The stretch of target in this design run asks a binder to satisfy several kinds of chemistry at once. Positive and negative charges sit close together, a tryptophan and two leucines offer greasy surface, and loops expose backbone groups that can hydrogen-bond. The target is leukocyte-associated immunoglobulin-like receptor 1 (LAIR-1) from Caniformia, possibly just one domain of it; LAIR-1 is an inhibitory receptor on immune cells that recognizes collagen. The binder is a minibinder of 82 residues. Every structure here was modelled, and whether a change helped, hurt or made no difference to binding was also judged by computation, never measured. Whether any of these designs really binds is unknown.

Target sequence: SGLSLTRSSLSALCLGGGLHAQQGVLPSPSIWAQPSSEIPRGQPVTIVCQGPAGAETFRLEKEGSALHKDVRNPQHETQARFPIPAVGEDTARRYRCLYNKDGTWSDRSKELQLVVTAGPPHPHTEDSSSHIPTVCGAHG
Starting binder sequence: SEAERAKLRRQLAQWQRMLREAEQLARGEERELRRLLEQLRQNPGDERVRRKAESSRRDLEIGYPNMERSRGKIRQLQRALA

Co-folded model of the target and the binder:
């Protein structure tokens, strides 16, 4: 971006559409994880997608997968929640979300990377192992 | 009206693009699943590979119905523009 501040430069930018230059393009939603994007193995996390009032459907997409989950929003909420009951190798991925409003899909959100952290190294003599990091390995 | 038809055409293009992307991802995931299943045929006790195959199959099971709904929406938009 230049430092050109001439009125003719501003006029050219106005010819580019002004405030309505994004007609037909809905702004991206926000995406985040609760309680955190770094979760011990086996623990729950919820991915939250936040868009504007009037969003009819929210969609969560998982990187590299045909998986997408749709949540219909009949209650006029601005957030959709996508719970993951137990994080592991297969859920420690990048996610994006988007929404549909009035028949039109928004741009996708930024990517959210879920990271699985290691639990204590306890043998299988116990069933409560909650800390095993699996981020992007061939072996989780 | 012309404005309404233009809106429908933009929506149709969006749905078609998103469906093509999902179909491309599904083909890749199907290839990976076939690879994993062959590994399991050679070593049926490999629990790591079994878990990965089960996860991939579950992902496809969710994605296929969603793609079919997208195809339905596309047909609906095409009829509206006919």
């Amino acid at each position: 971006s230049g430092l050109s501040l001439t009125r003719s430069s501003l006029s050219a930018l106005c010819l580019g559409g002004g405030l309505h230059a994004q007609q037909g393009v809905l702004p991206s939603p926000s995406i985040w994880a609760q309680p955190s994007s770094e979760i011990p193995r086996g623990q729950p996390v919820t991915i939250v997608c936040q868009g504007p009032a009037g969003a009819e459907t929210f969609r969560l997409e998982k990187e590299g997968s045909a998986l997408h989950k749709d949540v219909r929003n009949p209650q006029h909420e601005t957030q959709a929640r996508f719970p993951i009951p137990a994080v592991g190798e297969d859920t420690a991925r990048r996610y994006r979300c988007l929404y549909n409003k009035d028949g039109t899909w928004s741009d996708r959100s930024k990517e959210l990377q879920l990271v699985v952290t290691a639990g204590p190294p306890h043998p299988h003599t116990e069933d409560s192992s909650s800390h095993i990091p699996t981020v992007c390995g061939a072996h989780g | 009206s012309e404005a309404e038809r233009a809106k429908l055409r933009r929506q149709l293009a969006q749905w078609q693009r998103m469906l093509r992307e999902a179909e491309q991802l599904a083909r890749g995931e199907e290839r990976e699943l076939r690879r994993l299943l062959e590994q399991l045929r050679q070593n049926p006790g490999d629990e790591r590979v079994r878990r990965k195959a089960e996860s991939s199959r579950r992902d496809l099971e969710i994605g296929y119905p969603n793609m079919e709904r997208s195809r339905g929406k596309i047909r609906q938009l095409q009829r509206a523009l006919a």

On the target, R59, K62, K69 and R108 supply positive charge, D90 and D102 negative charge, and L67, L98 and W105 hydrophobic surface. The starting binder met them with two helices. In helix 1, K7 paired with D102, Q11 and Q14 hydrogen-bonded to the backbone of D102 and W105, W15 and M18 lay against W105, E21 paired with R108, and L25 and E29 reached the loop at G64, S65 and A66. In helix 2, S55 sat by D90, D59 paired with K62, I62 rested on L67, and N66 hydrogen-bonded to the backbone of H68. This was the first baseline; each design below changed the best one so far.

Binding affinity following E21I/L25A/R69L was predicted to be far lower, so the baseline stayed. In it, the binder's E21 formed a salt bridge with the target's R108, L25 sat against G64 and S65, and R69, late in helix 2, had no steady contact. The model could not place the changed interface reliably, so there were no new contacts to read. Isoleucine has no charge to offer R108, which may have contributed, but the three changes can't be separated.

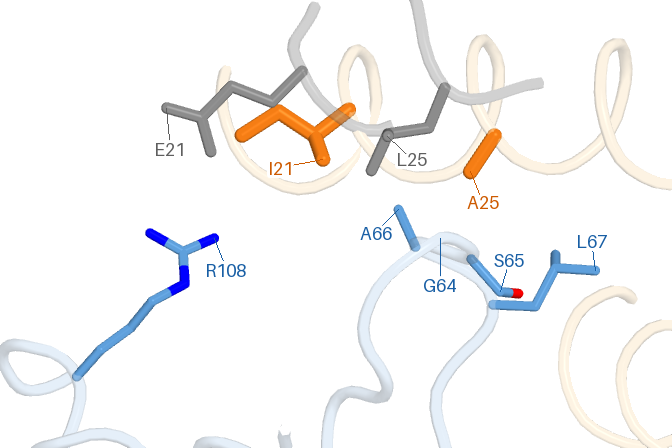
Close-up of L25A and E21I, with the old side chains in gray, the new ones in orange and target residues G64, S65, A66, L67 and R108 in blue. These views use one predicted model apiece and draw its polar contacts as dashes; the description keeps to bonds found in a majority of the models.

The model suggested that A26P/R51K/D59Y left affinity for the target much lower than before, and the baseline was kept. A26 had only grazed the target's A66, and R51 had lightly touched E89 and D90. D59 did more: it paired with K62, hydrogen-bonded to S65 and lay against L67. Again the new interface had no dependable model. Tyrosine lacks the negative charge that suited K62, a plausible part of the loss, though proline in the middle of a helix is also a risk and arrived at the same time.

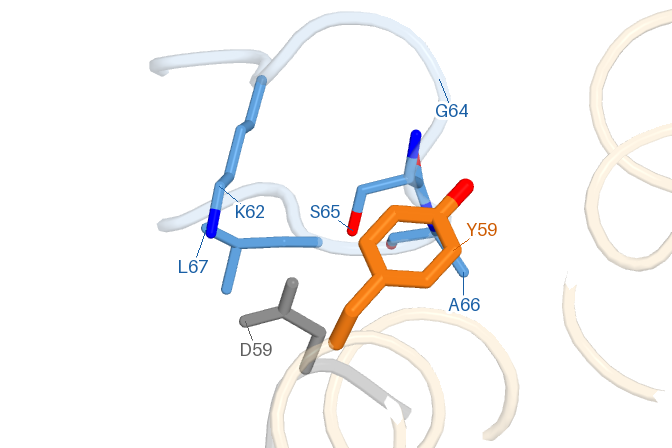
Close-up of D59Y, laid onto the earlier design's pose, near target residues K62, G64, S65, A66 and L67.

For Q14K/E29Q/K52M, the predicted binding outlook was strongly negative, and the baseline did not move. Q14 had hydrogen-bonded to the backbone of the target's W105 and rested against its side chain. E29 had hydrogen-bonded to S65 and to the backbone of A66, while K52 in helix 2 had no steady partner. The new contacts could not be modelled with confidence. Two well-connected positions changed together, so the contacts don't say which mattered more.

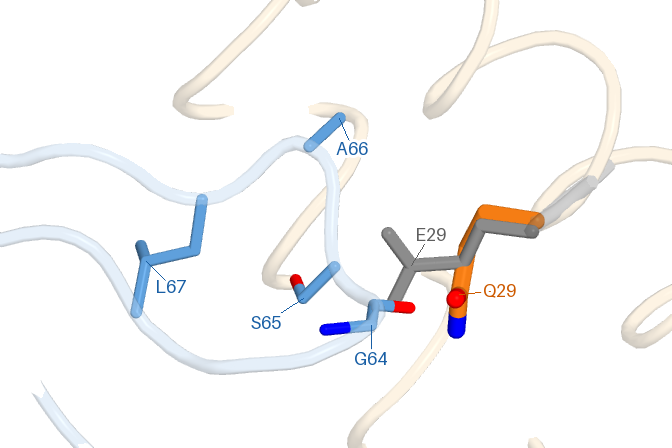
Close-up of E29Q, laid onto the earlier design's pose, near target residues G64, S65, A66 and L67.

The model said Q14A greatly weakened the interface with the target, and the baseline remained. This was a single change, so the predicted loss belongs to position 14. Glutamine there had both a hydrogen bond to the backbone of W105 and contact with that residue. Alanine's short side chain can't form the hydrogen bond and covers less surface, which probably accounts for at least some of the drop, although the new pose was too uncertain to confirm it.

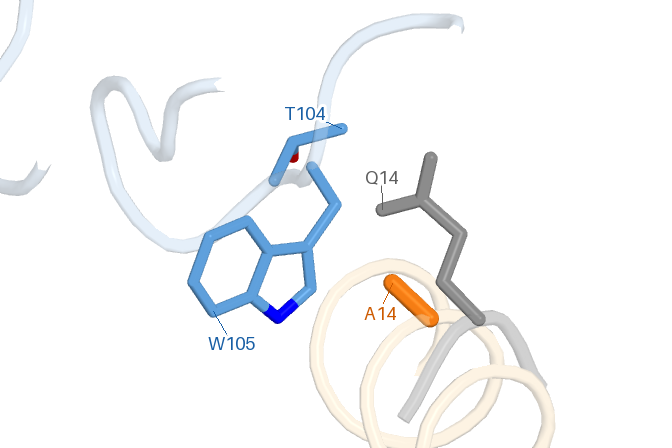
Close-up of Q14A near target residues T104 and W105.

Introduce I62E, and what you got was a predicted improvement in binding; this design became the new baseline. Isoleucine, in helix 2, had rested on the target's L67. Glutamate kept that contact and added a salt bridge with K69. The opposite charges offer a likely reason for the gain. Elsewhere, W15 picked up a hydrogen bond to the backbone of G103, while M18 lost its contact with R59.

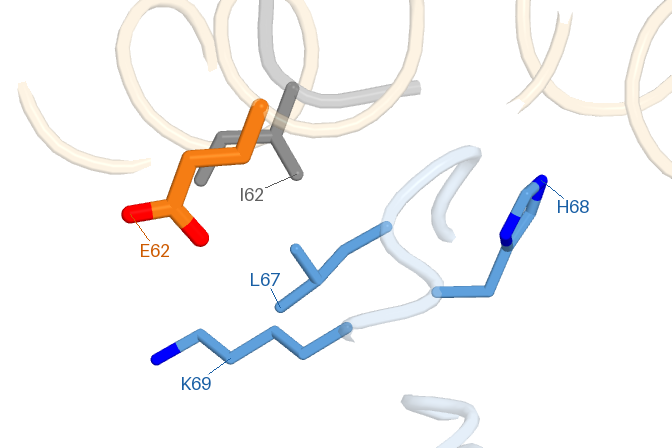
Close-up of I62E near target residues L67, H68 and K69.

Binding affinity following E21K/E29R/S70A was predicted to be lower, so the I62E design stayed as the baseline. K21 put a positive charge close to the target's R108, where E21 had made a salt bridge. R29 gave up the bonds to S65 and A66 and hydrogen-bonded to the backbone of G64 instead. A70 lost a light touch on R59. Repulsion between like charges at R108 is a reasonable suspect, but the three changes came as a set.

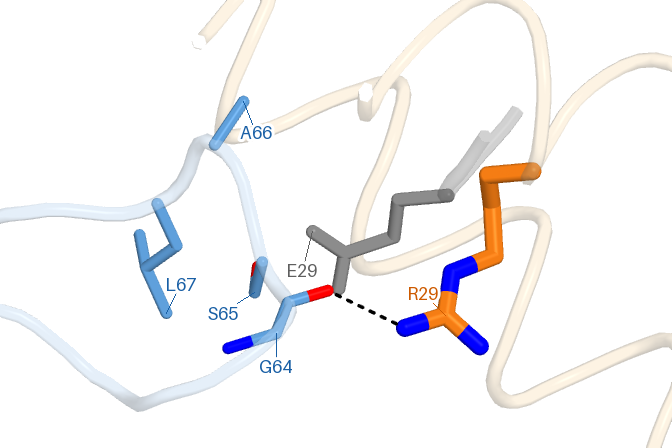
Close-up of E29R near target residues G64, S65, A66 and L67.

The model suggested that K7V/Q14F/M18F left affinity for the target far lower than before, and the baseline held. K7 now touched D102 only lightly, Q14 still hydrogen-bonded to the backbone of W105, and M18 lay against L98 and W105. No trustworthy interface emerged for the new side chains. Phenylalanine's side chain can't replace glutamine's hydrogen bond, which may be part of the story, but position 14 didn't change alone here.

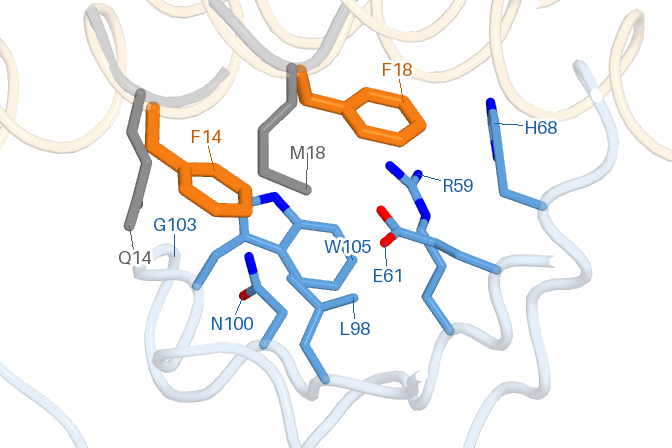
Close-up of M18F and Q14F, laid onto the earlier design's pose, near target residues R59, E61, H68, L98, N100, G103 and W105.

For Q11Y, the predicted binding outlook was strongly negative, and the baseline was retained. The contacts looked surprisingly similar. Tyrosine still hydrogen-bonded to the backbone of the target's D102 and still lay against G103, now touching T104 as well. What disappeared was glutamine's hydrogen bond to T104. That loss may have counted against the design, but the contacts alone don't explain so large a predicted drop.

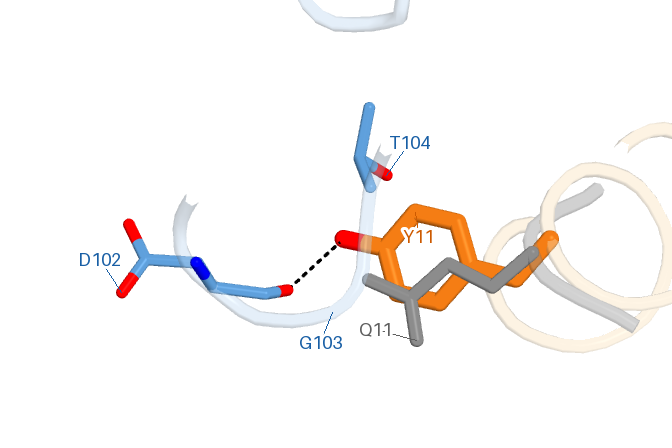
Close-up of Q11Y near target residues D102, G103 and T104.

The model said R27E left the interface with the target intact, with binding about the same, so the baseline was not replaced. Position 27, in helix 1, had no steady contact with the target as arginine and none as glutamate. Reversing its charge therefore disturbed no direct partner, which fits the neutral prediction.

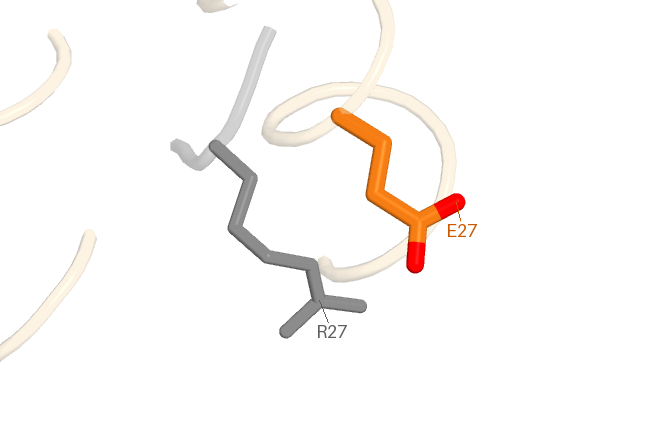
Close-up of R27E, with no target residue close enough to be drawn.

Introduce E29Q/K52L/N66D, and what you got was a large predicted decline in binding; the baseline stayed. E29 had been bonded to S65 and to the backbone of A66. N66 had hydrogen-bonded to the backbone of H68 and lain against that residue, while K52 only brushed D90. The new arrangement could not be modelled reliably. Glutamine keeps roughly the size of glutamate but drops its charge, one possible factor among three changes.

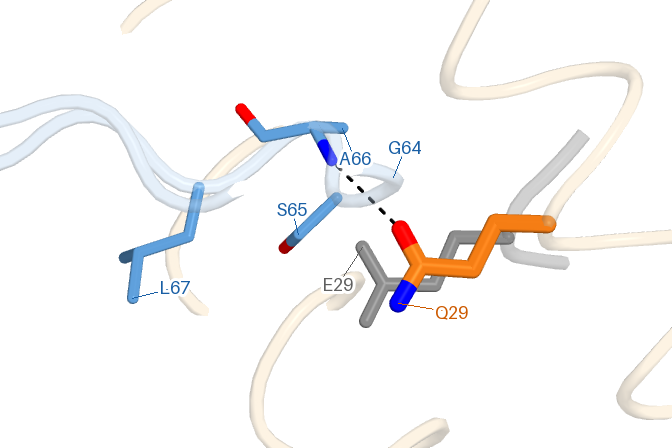
Close-up of E29Q near target residues G64, S65, A66 and L67.

Binding affinity following E29D/D59F/S70E was predicted to be far lower, leaving the baseline in place. E29 and D59 both reached the target's S65, and D59 also paired with K62; S70 made only slight contact with R59. The altered interface had no dependable model. Phenylalanine removes the charge that had faced K62, probably an unhelpful trade, but aspartate, shorter than glutamate, changed position 29 in the same design.

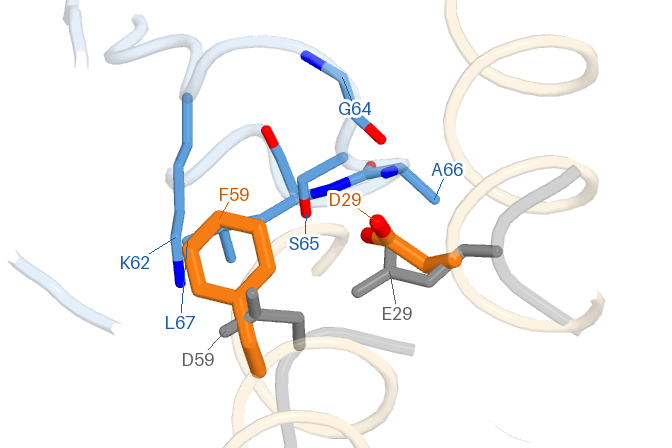
Close-up of D59F and E29D, laid onto the earlier design's pose, near target residues K62, G64, S65, A66 and L67.

The model suggested that K52N/S55R/N66K left affinity for the target far lower than before, so the baseline was kept. The changed residues did not simply let go: R55 still sat against D90, and K66 kept the hydrogen bond to the backbone of H68 while also touching L67. N52 lost a faint contact with D90. But the pose shifted, and Q11, W15 and E29 lost hydrogen bonds to T104, the backbone of G103, and S65. The contacts don't reveal which change was responsible.

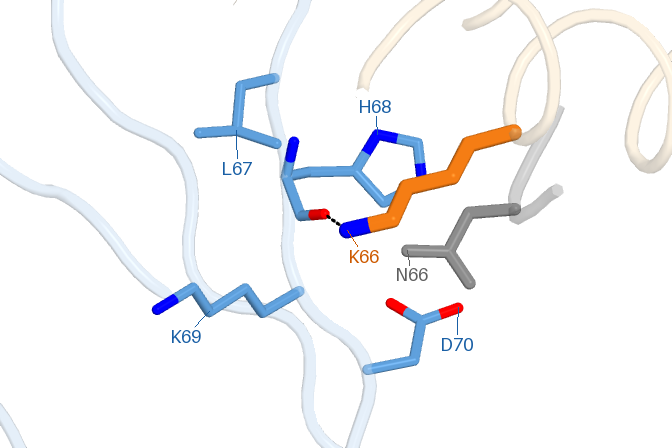
Close-up of N66K near target residues L67, H68, K69 and D70.

For Q24R/S56L/P65A, the predicted binding outlook was positive, and this design became the new baseline. None of the three positions touched the target steadily, before or after. The pose shifted all the same: L25 gained contact with A66, while W15 lost its bond to the backbone of G103, M18 its contact with L98, and D59 its bond to S65. That mixed tally doesn't explain the gain, and no single change can claim it.

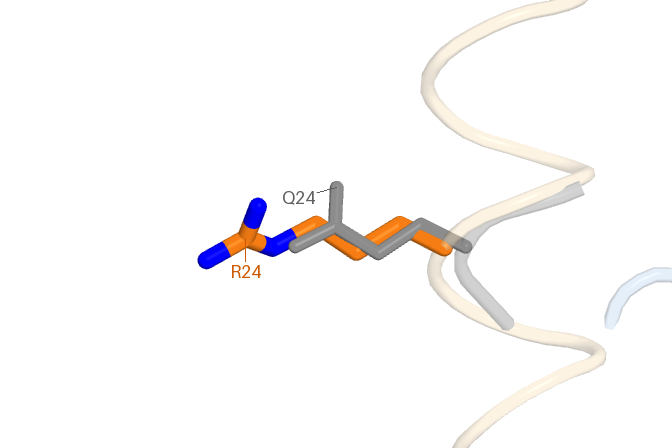
Close-up of Q24R, with the old binder laid onto the new pose and no target residue close enough to be drawn.

The model said E62I greatly weakened the interface with the target, and the baseline stood. This single change undid the earlier I62E in a newer background. Isoleucine still rested on the target's L67, but the contact and salt bridge with K69 were gone, and the pose shifted. The lost charge pairing is a likely contributor, in keeping with the predicted gain when glutamate first appeared here.

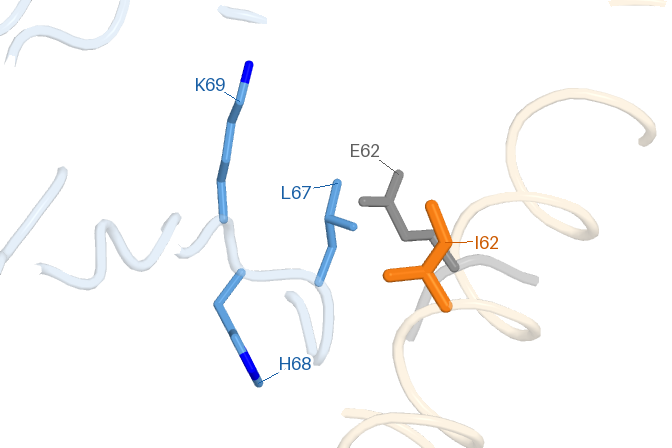
Close-up of E62I near target residues L67, H68 and K69.

Introduce Q11Y/D59N/E62K, and what you got was a large predicted decline in binding; the baseline was unchanged. Q11 had been resting on G103, D59 pairing with K62, and E62 pairing with K69. No reliable interface was found for the replacements. Lysine at 62 would bring positive charge towards a target lysine, a plausible penalty, though its share can't be isolated from the other two changes.

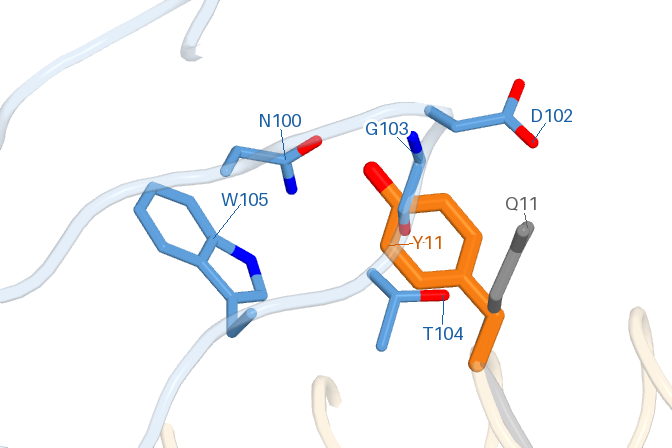
Close-up of Q11Y, laid onto the earlier design's pose, near target residues N100, D102, G103, T104 and W105.

Binding affinity following A6V/Q11R/M18L was predicted to be far lower, and the baseline remained. Position 6 had no steady contact either way. Q11 had rested on the target's G103 and M18 on W105, but their replacements held neither. The pose shifted too, so the lost contacts may reflect the movement of the whole binder rather than any one side chain.

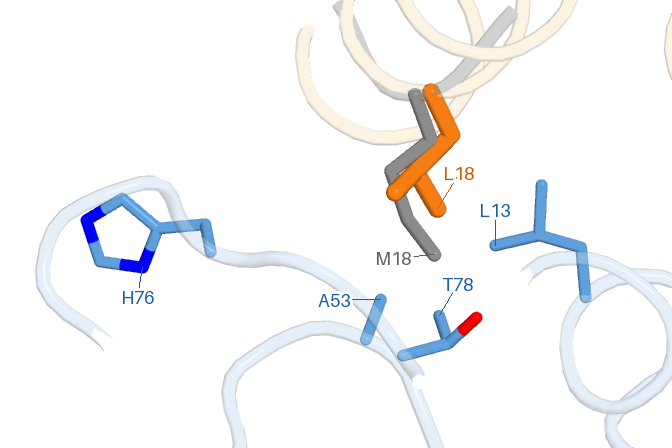
Close-up of M18L, with the old binder laid onto the new pose, near target residues L13, A53, H76 and T78.

The model suggested that R27E left affinity for the target about where it was, so the baseline was not replaced. This was the same change tried earlier, now in the newer background. Neither arginine nor glutamate had a steady partner on the target, again consistent with a neutral prediction.

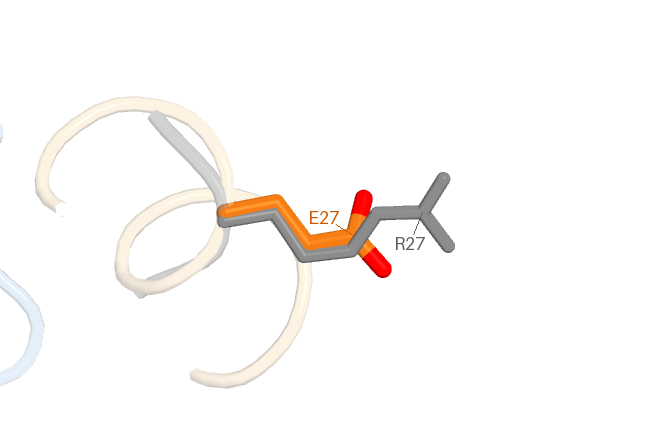
Close-up of R27E, with no target residue close enough to be drawn.

For N66L, the predicted binding outlook was strongly negative, and the baseline was kept. Asparagine had hydrogen-bonded both to H68 and to its backbone. Leucine still lay against H68 but made neither bond. Its side chain is nonpolar and can't hydrogen-bond, a likely reason for the loss, and here position 66 changed alone.

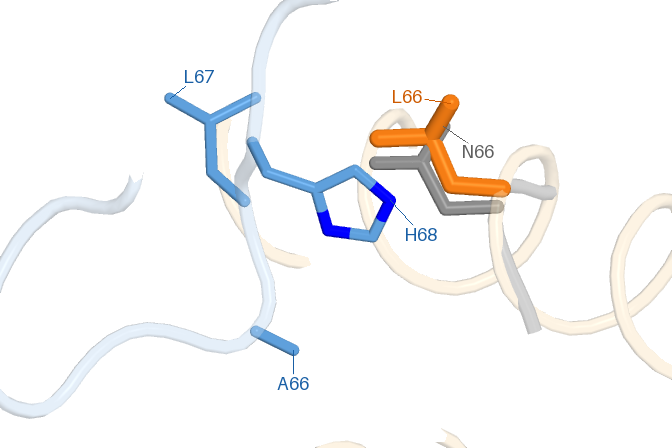
Close-up of N66L near target residues A66, L67 and H68.

The model said W15R/R27E/R69E strengthened the interface with the target, and this design became the new baseline. W15 had lain against the target's W105; R15 made only slight contact with N100, G103 and W105. Positions 27 and 69 had no steady contact before or after. The listed contacts don't explain the predicted gain. R27E alone had twice been neutral, so it is unlikely to be the whole answer, but the three changes were not separated.

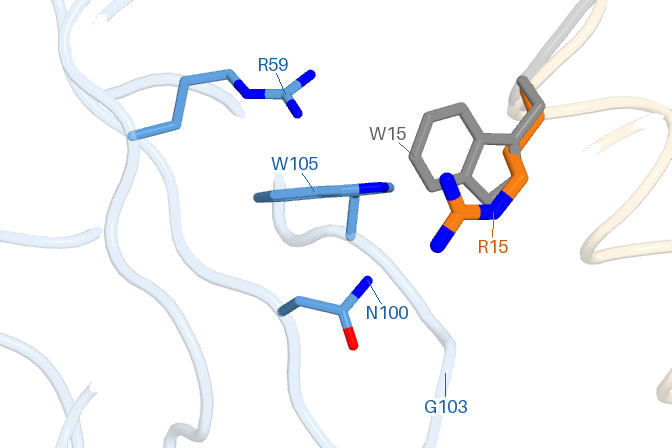
Close-up of W15R near target residues R59, N100, G103 and W105.

That design was the best overall, with predicted binding far better than the starting binder's. It carried I62E, Q24R, S56L, P65A, W15R, R27E and R69E, and its interface was modelled with confidence.

Final binder sequence: SEAERAKLRRQLAQRQRMLREAERLAEGEERELRRLLEQLRQNPGDERVRRKAESLRRDLEEGYANMEESRGKIRQLQRALA

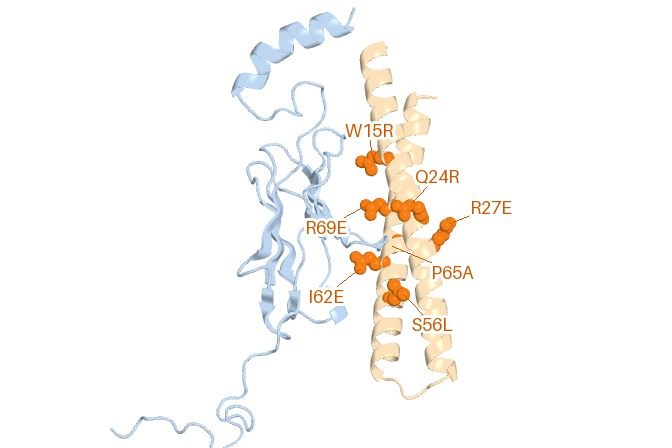
The whole final complex, with the target in pale blue, the binder in pale orange and the side chains that differ from the start as orange spheres.

What does this target want from a binder? The predictions favor a polar, charge-matched surface with a few well-placed hydrophobic contacts. The clearest case is position 62, where glutamate can pair with the target's K69 while resting on L67: gaining it helped, and losing it hurt. Position 66 favors asparagine, whose side chain can bond to H68 and its backbone. Position 14 favors glutamine, which does the same for the backbone of W105. Glutamine also looks best at 11, beside D102, G103 and T104, though the contacts don't fully show why.

Support is weaker where changes came only in groups. Acids at 21, 29 and 59 suit R108, the S65 loop and K62, and every design that replaced one was predicted to be worse. K7 opposite D102, L25 over the G64 to A66 loop and M18 against W105 also look worth keeping.

The predictions advise against trading those hydrogen-bonding side chains for greasy ones, or bringing positive charge up to R108 or K69. Position 27 appears free to vary. The gains from the groups at 24, 56 and 65, and at 15, 27 and 69, suggest that residues with little or no direct contact can still matter, but which of them do, and why, remains open.